The target is a DUF1428 family protein from Bacillaceae, with this sequence: MYTVLCFFRVKKKNVEQFVKMTRKSGDILESHGTISHHVYFSNMLTGRQGSMGVLNLMEVDEDEELLMAQSVFNSEDHYYEVMKSVKSNDMIHYLDEYLKDLVEMTRVVTSSFTTKHPQ

The binder is a 91-residue minibinder that starts from this sequence: SLNSKKYRLIKAFELPGAYDEDVEEPGKAYALEAEDKESGEYKYFYLVIGKNGDFVLREISEKEYEDFLEFANEEPADLDDVLEYVKKALN

This is the structural model for those sequences.
Amino acid sequence: MYTVLCFFRVKKKNVEQFVKMTRKSGDILESHGTISHHVYFSNMLTGRQGSMGVLNLMEVDEDEELLMAQSVFNSEDHYYEVMKSVKSNDMIHYLDEYLKDLVEMTRVVTSSFTTKHPQ
Amino acid sequence: SLNSKKYRLIKAFELPGAYDEDVEEPGKAYALEAEDKESGEYKYFYLVIGKNGDFVLREISEKEYEDFLEFANEEPADLDDVLEYVKKALN
Repeated sequence: MYTVLCFFRVKKKNVEQFVKMTRKSGDILESHGTISHHVYFSNMLTGRQGSMGVLNLMEVDEDEELLMAQSVFNSEDHYYEVMKSVKSNDMIHYLDEYLKDLVEMTRVVTSSFTTKHPQ
Repeated sequence: SLNSKKYRLIKAFELPGAYDEDVEEPGKAYALEAEDKESGEYKYFYLVIGKNGDFVLREISEKEYEDFLEFANEEPADLDDVLEYVKKALN
């Protein structure tokens, strides 16, 4: 399993439109082979049981909301196959550009994780 | 219905933004439905018109057209606003 996590700091006024667009992007990815795509709203961002909370790593303004999108693939190779498959999709390109009107891309945090230890 | 030599334009819907890497200053964008006059098949297009008069017309799938319509204006646009660009691009 290979998963991609993206964290977005979205102005509260833009959250509804951002979620609608990001869910559409996810539906397109799923139609091209992505196992699952979900958009998550923040719930508990402070530390629990002596752990550090995410707000120690990411500054979220009072007029912003922190959202997370997760995309799951069979493998890293599958991820690249899906990305190649959607490369010519004009709706995906439109949504990617529209996203830049809703969020500051330099404040987007991306990561990827795998259940397979690289050896 | 308005026509190019090959296609009969059926509907056009304006999009809430205009984006294409081949248009220097995008001004307006549309999702288009047309009918091929010879085959009777439906074809779908994404049109971006630049503020400088440049434009791009891209053929898209029916699924892409349906996806664009989820975000498009509810009322169809005037076909006269797009017909000249379709004629230039396809003929």

The site is mostly helical. One stretch of the target supplies Gln17, Lys20, Met21 and Lys24, and another supplies Met91, Tyr94, Leu95 and Tyr98, bordered by the acidic Asp90, Glu97 and Asp101. The binder meets them mainly with a helix, a loop and one residue of a strand. All structures here are computed models of the complex, and every outcome is a prediction drawn from them, not a measurement.

## Design 1: Phe71Ser

Q: What happens when Phe71Ser puts a small polar residue on the binder's helix?

A: The modelled interaction gets much weaker. Phe71 lies against the target's Met21, Met91, Leu95, Lys20 and Lys24, spanning both stretches of the site. With serine, no reliable bound arrangement emerges, probably because so little side chain remains to fill that space.

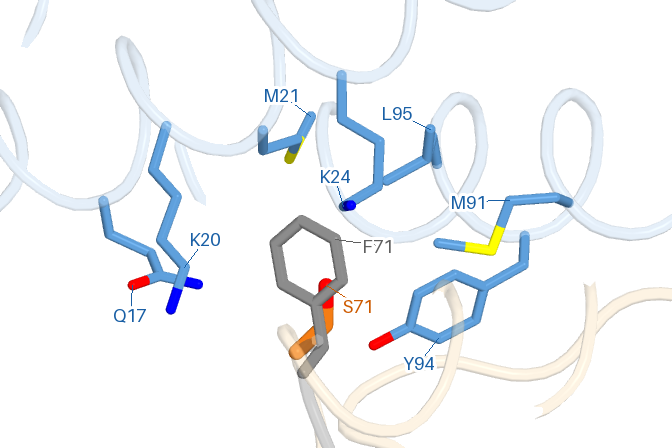
Phe71Ser, with the old side chain in gray, the new one in orange, and target residues including Met21, Met91 and Leu95 in blue. Here and below, any dashes link polar atoms that lie close in one sampled model; the description keeps to bonds found in a majority of the models.

## Design 2: Phe71Asp

Q: With two target lysines nearby, how does Phe71Asp fare?

A: It is strongly disfavored by the calculation. Aspartate could in principle pair with the target's Lys20 or Lys24, but the binder cannot be placed with confidence. The likely cost is trading a nonpolar ring for a charge among methionines and leucine.

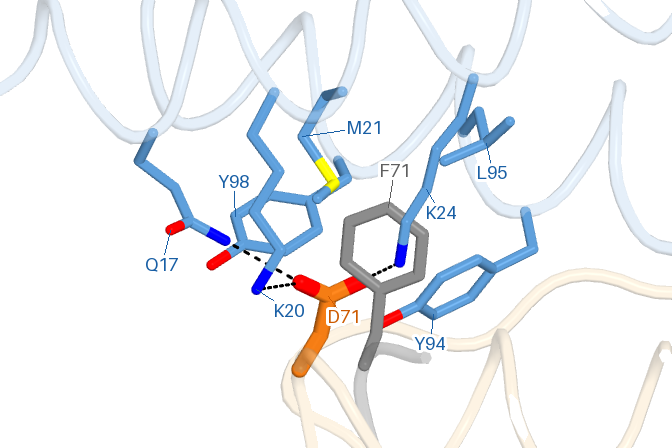
Phe71Asp beside the target's Lys20, Met21, Lys24 and Leu95.

## Design 3: Glu64Met

Q: The binder's Glu64 sits near the target's like-charged Asp90, so what does Glu64Met do?

A: It is predicted to diminish binding. Despite the neighboring charge, this helix glutamate rests on the target's Asn89 and hydrogen-bonds to the backbone of Asp90. Methionine leaves the binder's placement uncertain, suggesting that those contacts outweigh any repulsion.

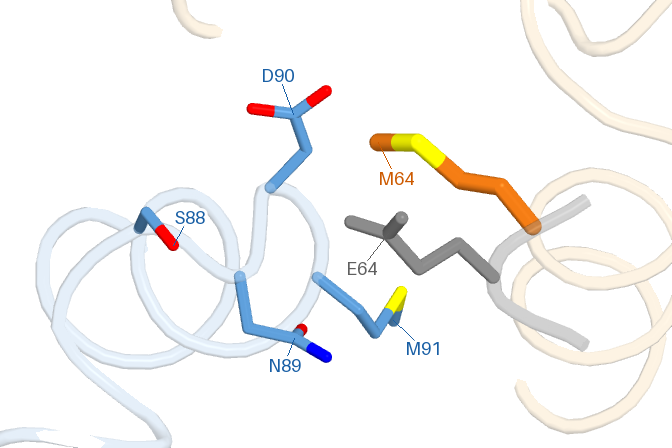
Glu64Met near the target's Asn89 and Asp90.

## Design 4: Pro16Gln

Q: Does Pro16Gln, in the binder's loop, make a difference?

A: Predicted binding is essentially unchanged. Proline leans on the target's Tyr98, whereas glutamine only grazes Gln17, Lys20, Tyr94 and Tyr98. Several faint contacts seem to be worth about one firm one, and the edit is not kept.

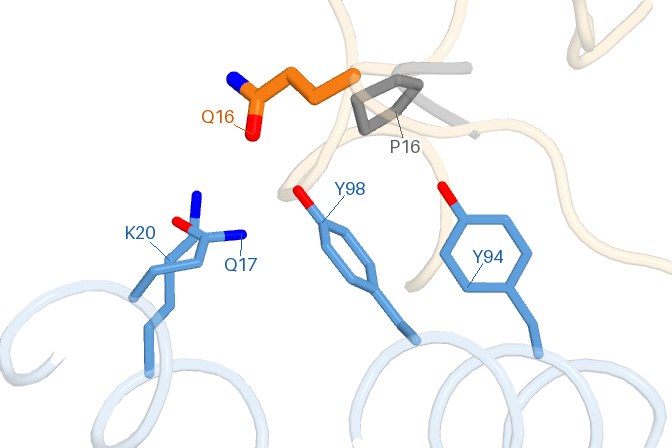
Pro16Gln with the target's Gln17, Lys20, Tyr94 and Tyr98.

## Design 5: Phe71Tyr

Q: What if the binder keeps its ring and adds a hydroxyl, through Phe71Tyr?

A: The calculation heavily disfavors it. Where phenylalanine nestles against the target's Met21, Met91 and Leu95, tyrosine yields no dependable complex. The hydroxyl may lack either room or a hydrogen-bond partner there.

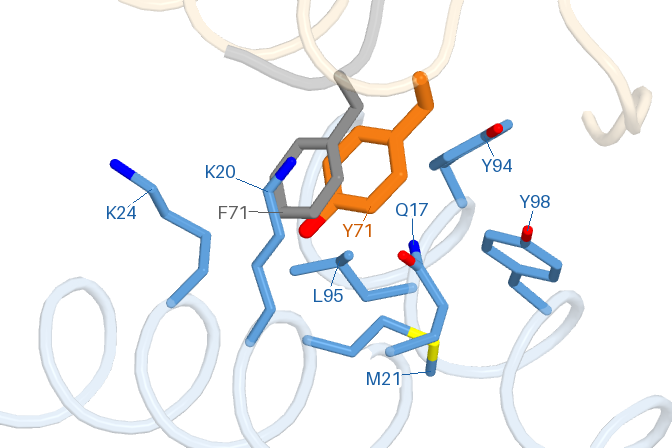
Phe71Tyr with the target's Lys20, Met21, Lys24 and Leu95.

## Design 6: Glu64Thr

Q: How does a short, neutral, polar residue do on the binder's helix, as in Glu64Thr?

A: The modelled interaction gets weaker. Threonine just brushes the target's Asp90 and Met91, losing both the contact with Asn89 and the hydrogen bond to the Asp90 backbone. Taken with methionine, this suggests that the position needs both reach and a good hydrogen-bond acceptor.

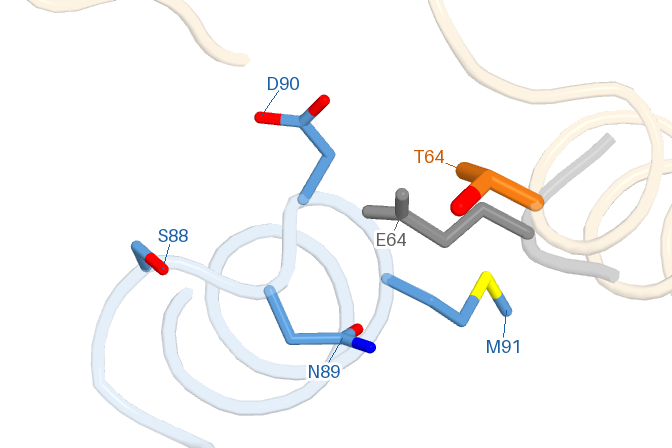
Glu64Thr near the target's Asn89, Asp90 and Met91.

## Design 7: Tyr46Ser

Q: What follows from Tyr46Ser, on the binder's third strand?

A: Binding is predicted to diminish sharply. Tyr46 lies against the target's Tyr94, and with serine the model finds no convincing way to seat the binder. Both side chains carry a hydroxyl, so the ring's bulk and reach are probably what matter.

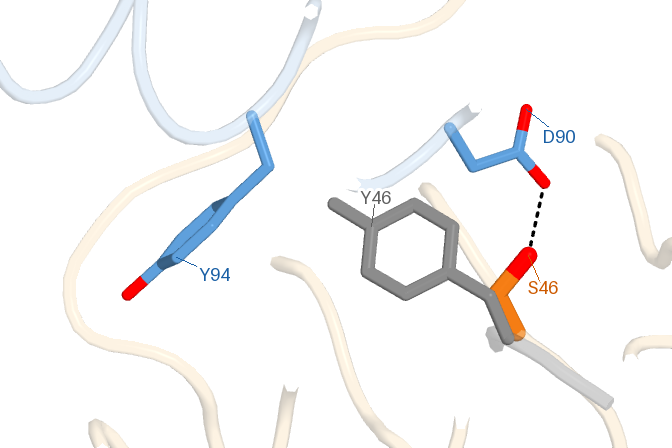
Tyr46Ser with the target's Asp90 and Tyr94.

## Design 8: Asp67Glu

Q: Asp67Glu keeps the charge and lengthens a binder helix residue by one carbon; what is the effect?

A: The edit is strongly disfavored by the calculation. Asp67 forms a salt bridge with the target's Lys24 and fits against both Lys24 and Met91. Glutamate gives no trustworthy bound structure, hinting that this spot depends on the shorter side chain's geometry.

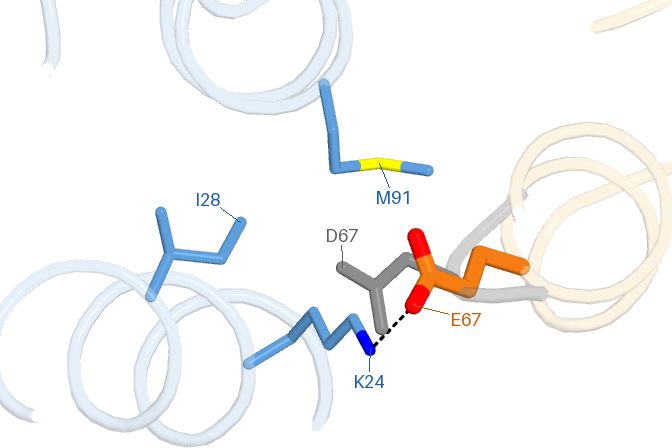
Asp67Glu beside the target's Lys24, Ile28 and Met91.

## Design 9: Pro16Glu

Q: What does an acid in the binder's loop do, with Pro16Glu?

A: It is predicted to boost binding. In place of proline's nonpolar contact with the target's Tyr98, glutamate hydrogen-bonds to both Gln17 and Tyr98. Since the similarly sized glutamine makes no difference, the carboxylate, a stronger acceptor, is the likely cause. This becomes the best design so far, and Glu16 is carried forward.

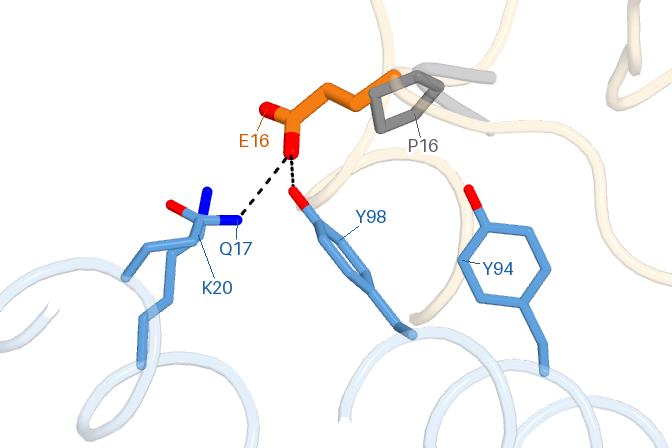
Pro16Glu with the target's Gln17, Lys20, Tyr94 and Tyr98.

## Design 10: Phe68Arg

Q: How does Phe68Arg fare, placing a positive charge on the binder's helix near the target's Asp90?

A: The modelled interaction becomes far weaker than in the best design so far. Phe68 covers the target's Asp90, Met91 and Tyr94, while the arginine version has no well-defined placement. A possible salt bridge apparently cannot replace the ring's broad nonpolar face.

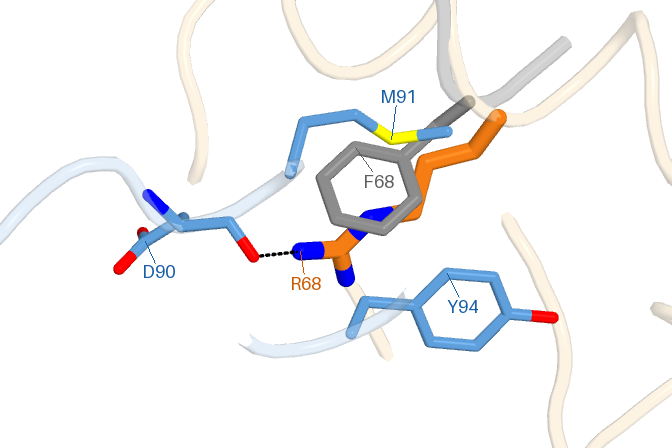
Phe68Arg with the target's Asp90, Met91 and Tyr94.

## Design 11: Gly17Tyr

Q: What happens when Gly17Tyr adds a large side chain to the binder's loop?

A: The calculation favors it. Tyrosine retains glycine's backbone hydrogen bond to the target's Tyr94 and also settles against Tyr94, Glu97, Tyr98 and Asp101. The binder's Glu16 now presses on the target's Tyr98 too, while the binder's Tyr19 gives up its contacts with Tyr94 and Tyr98 and its hydrogen bond to Asp101. The gains appear to outweigh the losses, and Pro16Glu/Gly17Tyr becomes the best design so far.

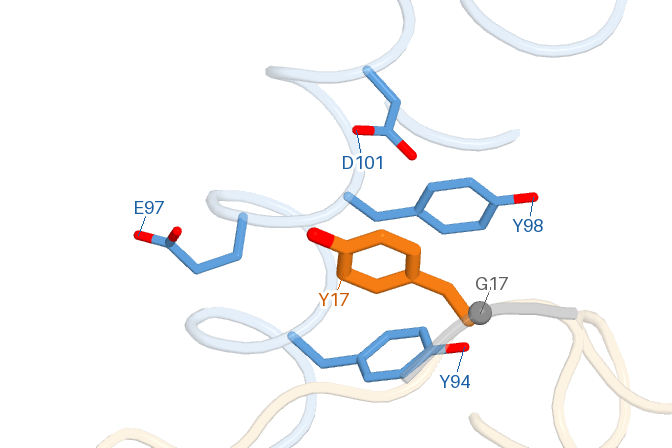
Gly17Tyr with the target's Tyr94, Glu97, Tyr98 and Asp101.

## Design 12: Phe71His

Q: What comes of a smaller, more polar ring on the binder's helix, with Phe71His?

A: Predicted binding diminishes greatly. Histidine produces no credible docked arrangement to set beside phenylalanine's fit against the target's Met21, Met91 and Leu95. Serine, aspartate, tyrosine and histidine all add polarity, which this patch seems to tolerate poorly.

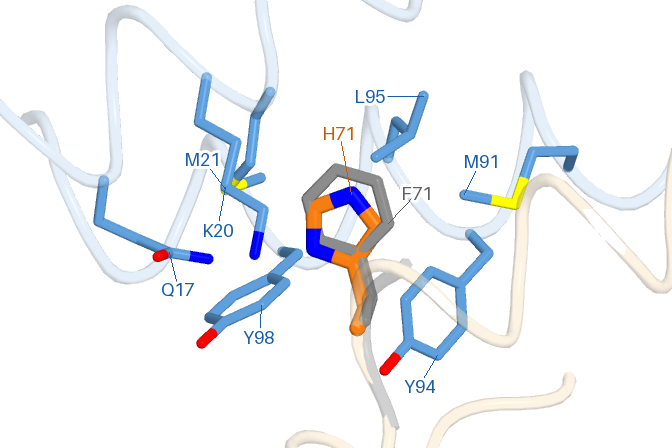
Phe71His near the target's Met21, Met91 and Leu95.

## Design 13: Tyr19Pro

Q: Does Tyr19Pro, which constrains the backbone of the binder's loop, change anything?

A: The modelled interaction stays about the same. By now Tyr19 touches only the target's Glu97, and proline keeps that contact while also reaching Tyr94. With the binder's Tyr17 in place, the ring at position 19 appears dispensable, but the edit is not carried forward.

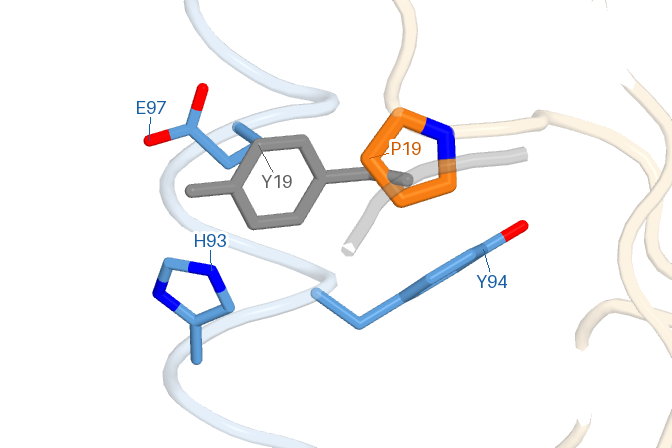
Tyr19Pro with the target's His93, Tyr94 and Glu97.

## Design 14: Tyr17Asp

Q: What about another acid next to the binder's Glu16, through Tyr17Asp?

A: It is predicted to diminish binding substantially. Aspartate preserves the backbone hydrogen bond to the target's Tyr94 and still meets Tyr94 and Tyr98, but no longer lies against Glu97 or Asp101. Its charge also sits close to Asp101, so repulsion probably compounds the lost contact.

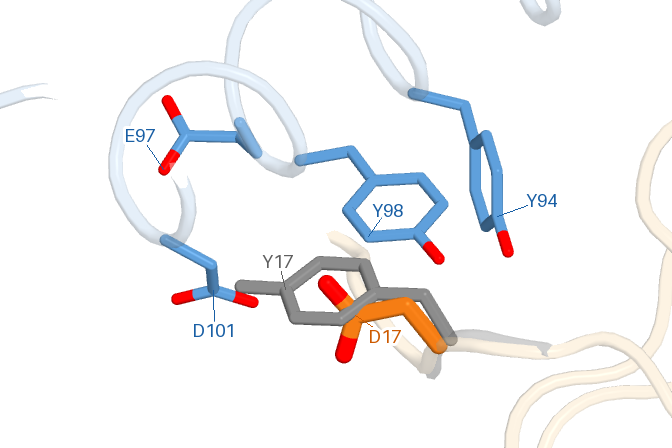
Tyr17Asp with the target's Tyr94, Glu97, Tyr98 and Asp101.

## Design 15: Phe68Arg

Q: How does Phe68Arg behave now that the binder carries Tyr17?

A: It is again disfavored by the calculation, though less severely. Arginine contacts the target's Met91 but not Asp90 or Tyr94. The binder's Ile60 also loses the target's Asp90, and its Glu64 loses both Asn89 and the hydrogen bond to the Asp90 backbone. New contacts from the binder's Tyr19 to the target's His93 and Tyr94 apparently do not compensate.

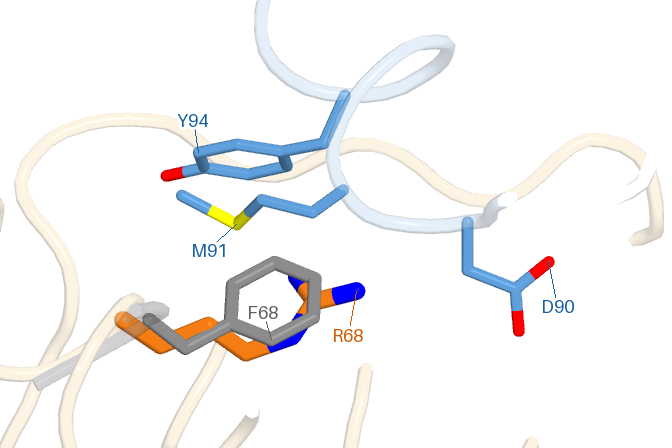
Phe68Arg beside the target's Asp90, Met91 and Tyr94.

## Design 16: Asp67Lys

Q: What does reversing a charge on the binder's helix do, as in Asp67Lys?

A: The modelled interaction gets much weaker. The edit removes the acid that pairs with the target's Lys24, and the binder's position can no longer be predicted reliably. Repulsion between the lysines is plausible, and the glutamate result suggests that extra length may also hurt.

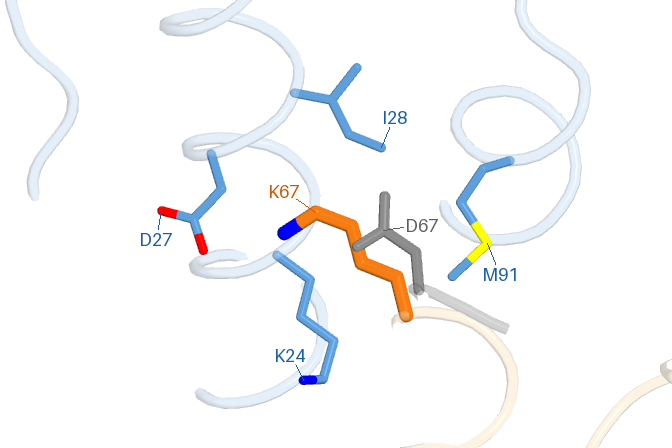
Asp67Lys near the target's Lys24, Asp27, Ile28 and Met91.

The best design overall is Pro16Glu/Gly17Tyr, which the calculation strongly favors over the start: SLNSKKYRLIKAFELEYAYDEDVEEPGKAYALEAEDKESGEYKYFYLVIGKNGDFVLREISEKEYEDFLEFANEEPADLDDVLEYVKKALN

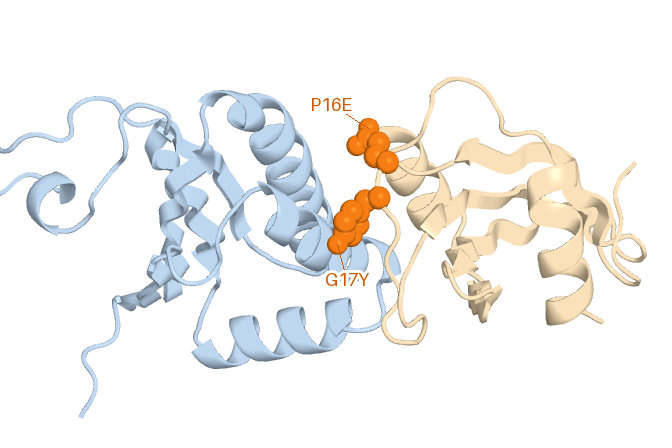
The final complex, with the target in pale blue, the binder in pale orange, and the side chains of Pro16Glu/Gly17Tyr as orange spheres.

On the binder's helix, the predictions favor nonpolar rings: Phe71 against the target's Met21, Met91 and Leu95, and Phe68 against Met91 and Tyr94. They also favor acids of suitable length, with the short Asp67 pairing with the target's Lys24 and the longer Glu64 reaching the backbone of Asp90. On the strand, they favor keeping the ring of Tyr46 against the target's Tyr94.

In the binder's loop, they favor a glutamate at position 16 linking the target's Gln17 and Tyr98, and a tyrosine at 17 lying across Tyr94, Glu97, Tyr98 and Asp101, after which position 19 accepts proline as well as tyrosine. They disfavor added polarity at binder positions 68 and 71, a small residue at 46, loss of the acid at 64, a longer or positive side chain at 67, and an acid at 17 facing the target's Asp101.